User: The target is a bacterial DinB-like domain-containing protein: MRDKLEYIINDLTESFDGKPWYGDSVMKKLRTVNWKSVNEKVYGNKTTAVLLQHIINWRIFVIKKLQGDEVYDIIIDELNDWTPRIINNEREWEQMLQEISNTQSKILEQLGSFDDDLLDKLVPGKKYTFGPILRSVSQHDIYHLGQIAMLNTNAKT

The starting design is an 84-residue minibinder: SNDSEYKEPEDQEILVAWLKEMVDDFKDTDNIAYKWFAALMMYRQSFKLKKNKKAIAMVEDILEKTKDEDLKKSIEKVLKVLKQ

This is the structural model for those sequences.
Amino acid sequence: MRDKLEYIINDLTESFDGKPWYGDSVMKKLRTVNWKSVNEKVYGNKTTAVLLQHIINWRIFVIKKLQGDEVYDIIIDELNDWTPRIINNEREWEQMLQEISNTQSKILEQLGSFDDDLLDKLVPGKKYTFGPILRSVSQHDIYHLGQIAMLNTNAKT
Amino acid sequence: SNDSEYKEPEDQEILVAWLKEMVDDFKDTDNIAYKWFAALMMYRQSFKLKKNKKAIAMVEDILEKTKDEDLKKSIEKVLKVLKQ
């Protein structure tokens, strides 16, 4: 059976580049961002580029764990959680958008090879299962996308 | 710990870490709209962290330190979910 996993896949697809009920998808919002603004600080030392890199880092965590990597980990508040990122030109920004798009494609490909029993399997090297994390990826993305969107609105004046 | 959907609080370290991001953001801004956004997202996250001792402790701490009465009511809703 795949009903629970299909719900997660549909949620990830719709939130990333579909038509979510709450507003713009991740990619729709990111494509409206002016690359010249992405190094501006928005919360303390966090910039749009740093927030997007943070989203990418956690999507890579999911990818690595779905591949069975018991050793890979994010160390909370360290460099592979919050990674400095500076965008120097439009090509680098477009590359960053491609990086998150690549994570989306990879996650969906990986989930296509599983069924609902994945949700109750332990995350490799962890004492918790995939269910709660996979149900939360889109919400974590939406949180940081909301930060990016709110600050860009305030900065437009 | 259990392999059920109701994982013990200590087993949810990443979801706790993502809640902590929201708690820290709530504390680190004096913009009321940003505080409300963080509180809303804490509320949504809390459904995944029921009975999580670390999550409860973090939310109790900001409840105690929040002076705005309407924001306190929002944090109380988060805490109510976590304690279910």

Where do they meet?

Model: The binder's second and third helices lie against target helices carrying H54, W58, H140, Y143, H144 and M150, flanked by target loops bearing Y43, K46 and Y128. All structures and outcomes here are computed predictions, untested by experiment. Each mutant makes one or more swaps in the incumbent, the best binder so far, and is compared with it.

User: What does E21N do in the second helix?

Model: It is predicted to destabilize the complex greatly. Binder E21 hydrogen-bonds to target H54, H140 and H144 and rests against W82. The mutant cannot be placed reliably, so its contacts are unknown, but the shorter, neutral asparagine plausibly suits those histidines poorly.

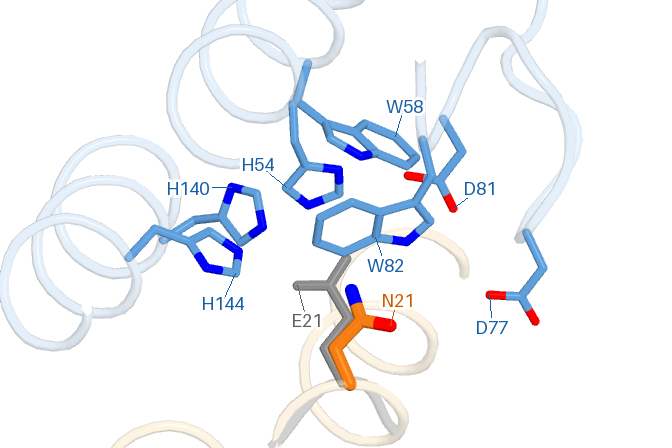
E21N overlaid on the earlier pose, with the old side chain gray, the new one orange and target residues, including H54, H140 and H144, blue. Only one of the repeated predictions is pictured each time, with dashes for its possible hydrogen bonds; the text follows the consensus of the predictions, so the two can differ.

User: And M22F, next door?

Model: Expect a much weaker binder. Binder M22 lies against target Y143, whereas the phenylalanine mutant has no dependable modelled arrangement. A rigid ring may not fit where flexible methionine does.

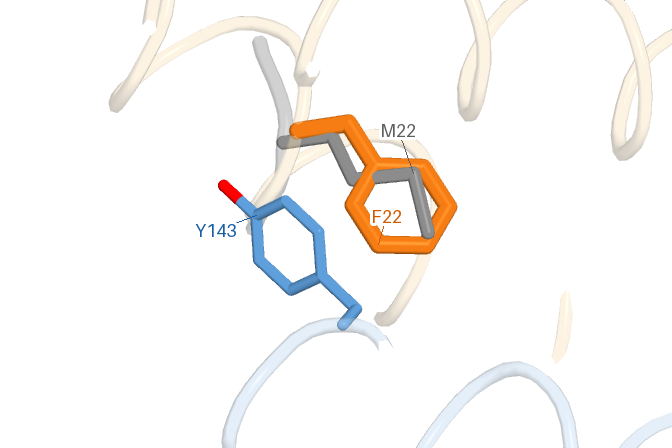
M22F beside target Y143.

User: What about M41G, in the third helix?

Model: This swap is predicted to stabilize the complex greatly, and the mutant becomes the incumbent. Methionine presses against target Y143, which glycine only grazes, while binder E21 gains packing with target H54, and binder F37 with target Q147. Removing bulk may let the helices settle closer.

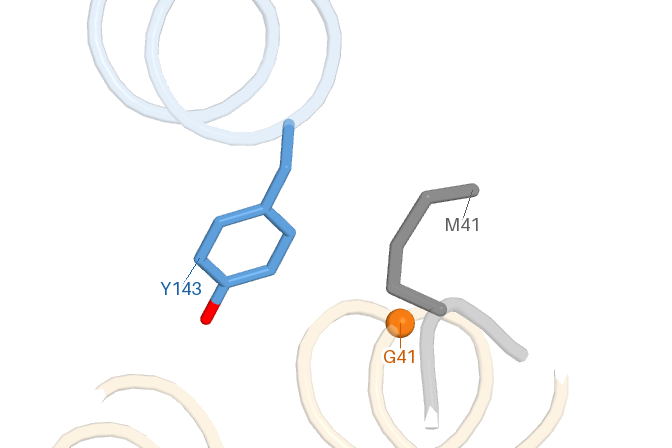
M41G beside target Y143.

User: How does Y34I fare in that helix?

Model: It is expected to be a weaker binder. Tyrosine contacts target Y43, M150 and L151 and hydrogen-bonds to N154. Isoleucine keeps only Y43 and M150, perhaps because it is shorter and lacks a polar tip.

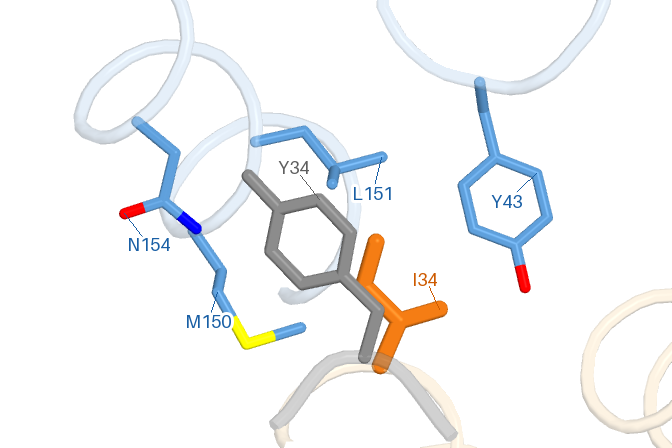
Y34I with target Y43, M150, L151 and N154.

User: Suppose the second helix takes E10L and E21S together?

Model: The pair is predicted to destabilize the complex. Neither residue at binder position 10 makes a lasting target contact, while serine at 21 loses the hydrogen bonds to the target histidines. That loss is the likelier cause, though the swaps are not separated.

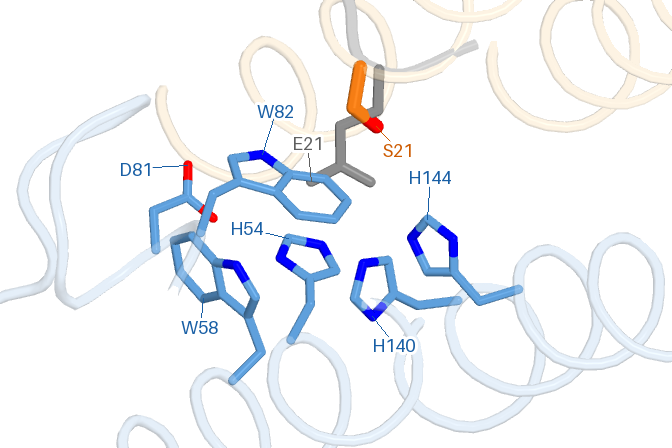
E21S with target H54, W82, H140 and H144.

User: What of E13D, also in the second helix?

Model: The prediction is a weaker binder. Aspartate stays against target Y128 but loses glutamate's salt bridge to target K126. The charge is unchanged, so shorter reach may be responsible.

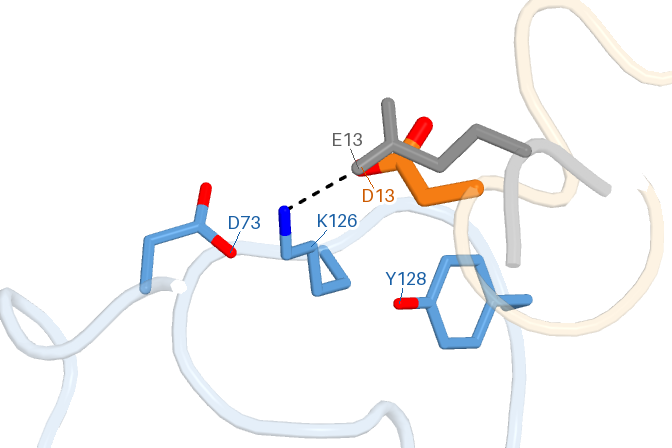
E13D with target D73, K126 and Y128.

User: And D28S in the second helix with W36Q in the third?

Model: Together they are predicted to stabilize the complex, and both carry forward. Aspartate at 28 brushes target G44, serine brushes Y43 too, and position 36 has no persistent target contact either way. These contacts do not explain the gain, and neither swap can be credited alone. Binder E13 also loses its bridge to target K126, so that bridge appears dispensable here.

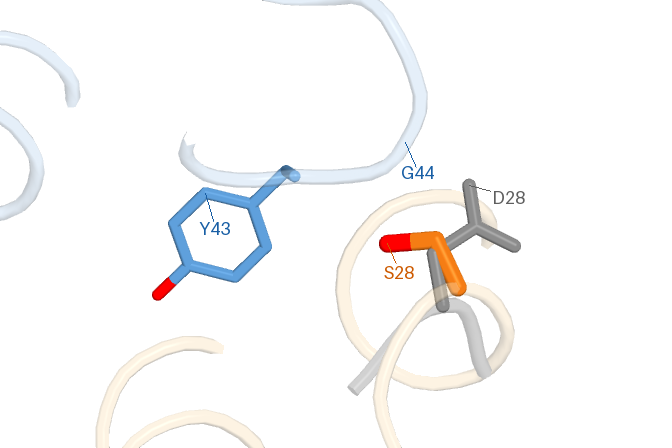
D28S near target Y43 and G44.

User: What happens with A38L, in the third helix?

Model: A far weaker binder is expected. Alanine scarcely meets target Y143; leucine packs against it, and the binder shifts. Despite new contacts elsewhere, hydrogen bonds vanish between binder E21 and target H140, and between binder D25 and target Y143. As at positions 22 and 41, bulk near that tyrosine seems to hinder seating.

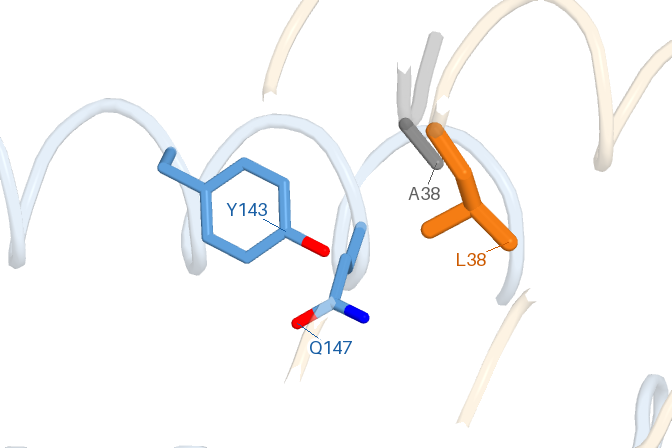
A38L with target Y143 and Q147.

User: And R44I, further along?

Model: Predicted stability is essentially unchanged, so the incumbent stays. Both side chains merely skim target Q139, suggesting that this position contributes little.

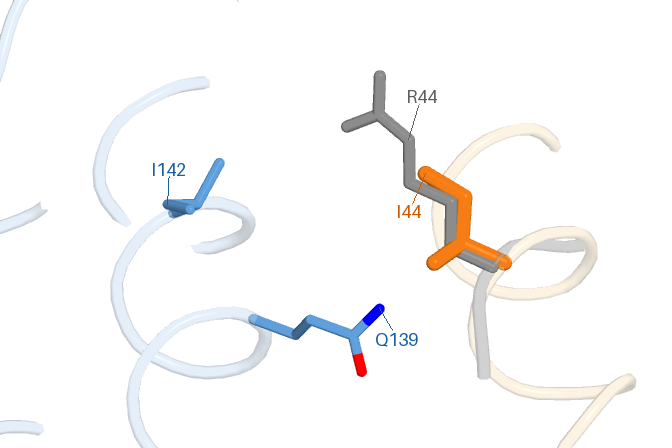
R44I near target Q139 and I142.

User: How about A17L in the second helix with F37L in the third?

Model: The mutant is expected to bind about as well, and is not kept. Either residue at 17 contacts target I76. Leucine at 37 retains target G146, Q147 and M150 but loses Y143. Elsewhere, some packing disappears while binder D11 gains hydrogen bonds to target T129, so gains and losses may cancel.

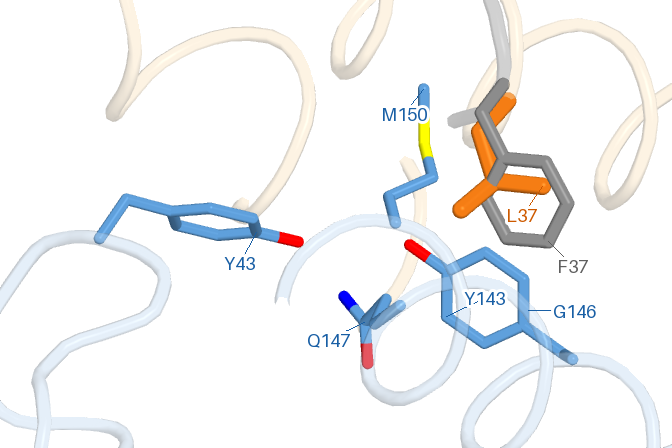
F37L with target Y143, G146, Q147 and M150.

User: What if W18M, in the second helix, accompanies F37H?

Model: They are predicted to leave stability much the same, and neither carries forward. Tryptophan contacts target W58, I133, S136 and H140, whereas methionine meets Q139 and H140. Histidine keeps most of phenylalanine's packing and adds a hydrogen bond to the backbone of target Y143, possibly offsetting the loss of the large ring at 18.

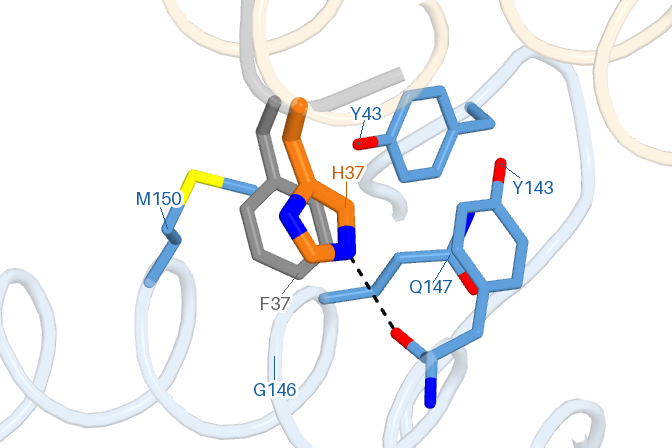
F37H with target Y143, G146, Q147 and M150.

User: And D25A in the second helix with A38G in the third?

Model: This combination is predicted to destabilize the complex. Alanine at 25 still touches target Y43 but gives up aspartate's salt bridge to K46 and hydrogen bonds to Y143 and Q147. Glycine at 38 loses a faint contact with target Y143 and may loosen its own helix. Either swap could contribute.

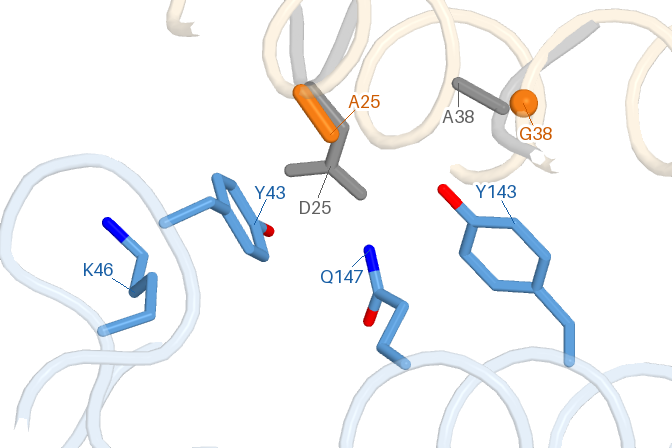
D25A and A38G with target Y43, K46, Y143 and Q147.

User: What does L15Y do in the second helix?

Model: Expected binding hardly moves, and the incumbent stands. Leucine grazes target P132 and S136, while tyrosine sits more fully against P132. Binder D11 gains target contacts as binder A17 and K48 lose some, perhaps an even trade.

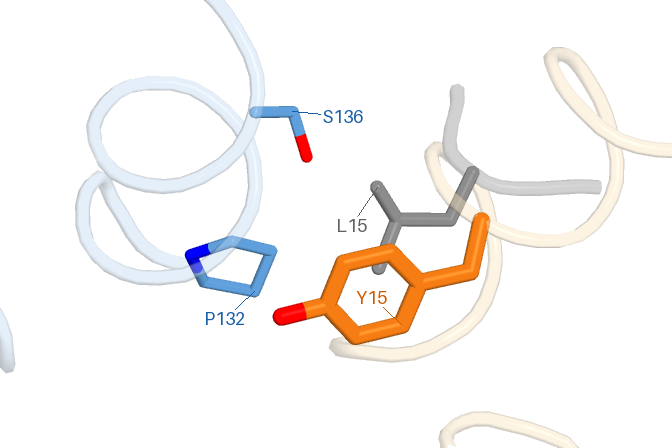
L15Y with target P132 and S136.

User: And D11L, a turn earlier?

Model: This mutant is expected to be a stronger binder and becomes the incumbent. Aspartate hardly reaches target K127 and Y128, whereas leucine nestles against Y128, P132 and I133, a largely nonpolar patch that probably prefers hydrocarbon to charge. Binder E13 and I14 lose some packing, but binder E5 and Y6 now meet target P132, and E5 forms a salt bridge with target R135.

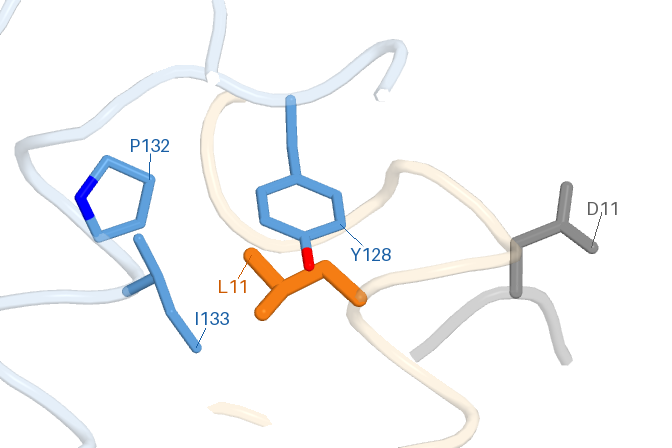
D11L, with the old binder overlaid on the new pose, beside target Y128, P132 and I133.

User: What about E8I, in the loop before that helix?

Model: No real change in stability is predicted, so glutamate stays. Both residues lie against target K127 and Y128, suggesting that this contact needs no negative charge.

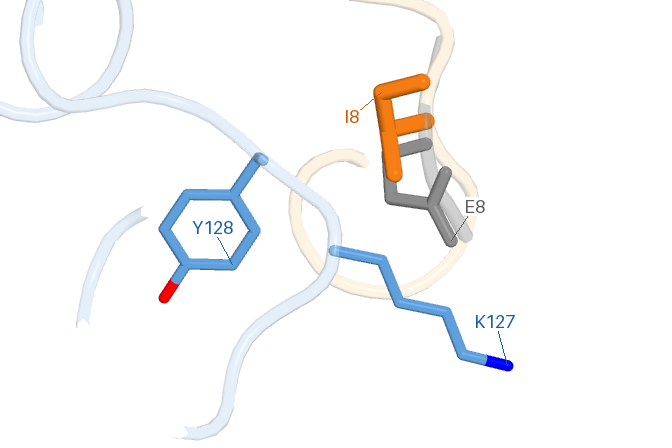
E8I with target K127 and Y128.

User: And E5Y, in the first helix?

Model: The mutant is expected to be neither stronger nor weaker, and is set aside. Tyrosine keeps the contact with target P132 but loses the salt bridge to target R135, and binder Y6 loses its hydrogen bond to that arginine. Those polar links may be worth little.

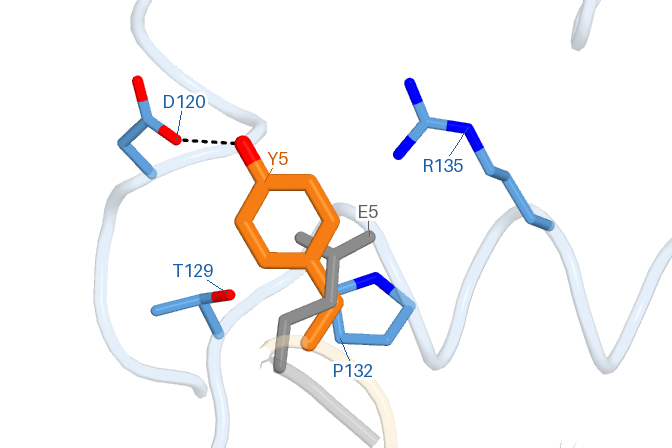
E5Y near target P132 and R135.

User: How does Y34K fare in the third helix?

Model: The complex is predicted to be about as stable, so the incumbent remains. Lysine gives up target M150 and L151, keeps Y43 and hydrogen-bonds to the backbone of target V42. Its length and polar tip may compensate in a way isoleucine cannot, although the two swaps are made in different incumbents.

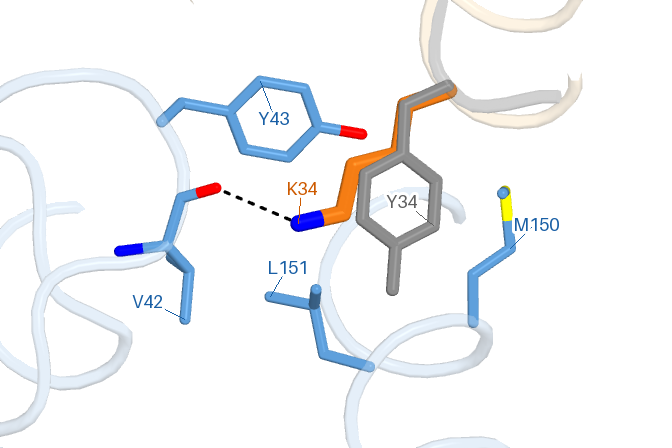
Y34K with target V42, Y43, M150 and L151.

User: Which design is best overall?

Model: The one carrying D11L, D28S, W36Q and M41G, expected to be a far stronger binder than the start: SNDSEYKEPELQEILVAWLKEMVDDFKSTDNIAYKQFAALGMYRQSFKLKKNKKAIAMVEDILEKTKDEDLKKSIEKVLKVLKQ

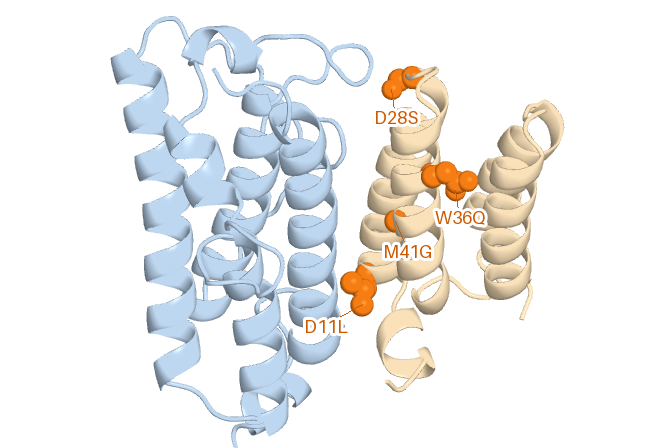
The final complex, with the target pale blue, the binder pale orange and side chains differing from the start as orange spheres.

User: What does this target want from a binder?

Model: The predictions favor acidic anchors on the second helix: glutamate at 21 to reach target H54, H140 and H144, and probably aspartate at 25 for target K46, Y143 and Q147. They also favor nonpolar leucine at 11 against target Y128, P132 and I133, and glutamate over aspartate at 13.

Around target Y143, they favor leaving room, with glycine at binder position 41, alanine at 38 and flexible methionine at 22. Binder W18 and F37 provide broad packing, although paired swaps there are tolerated, and position 34 seems to suit a long side chain with a polar end. Binder S28 and Q36 are supported only as a pair, while the swaps at 5, 8, 15 and 44 make little difference.

Above all, the predictions argue against shortening binder E21 or crowding target Y143, where extra packing can come at the expense of nearby hydrogen bonds.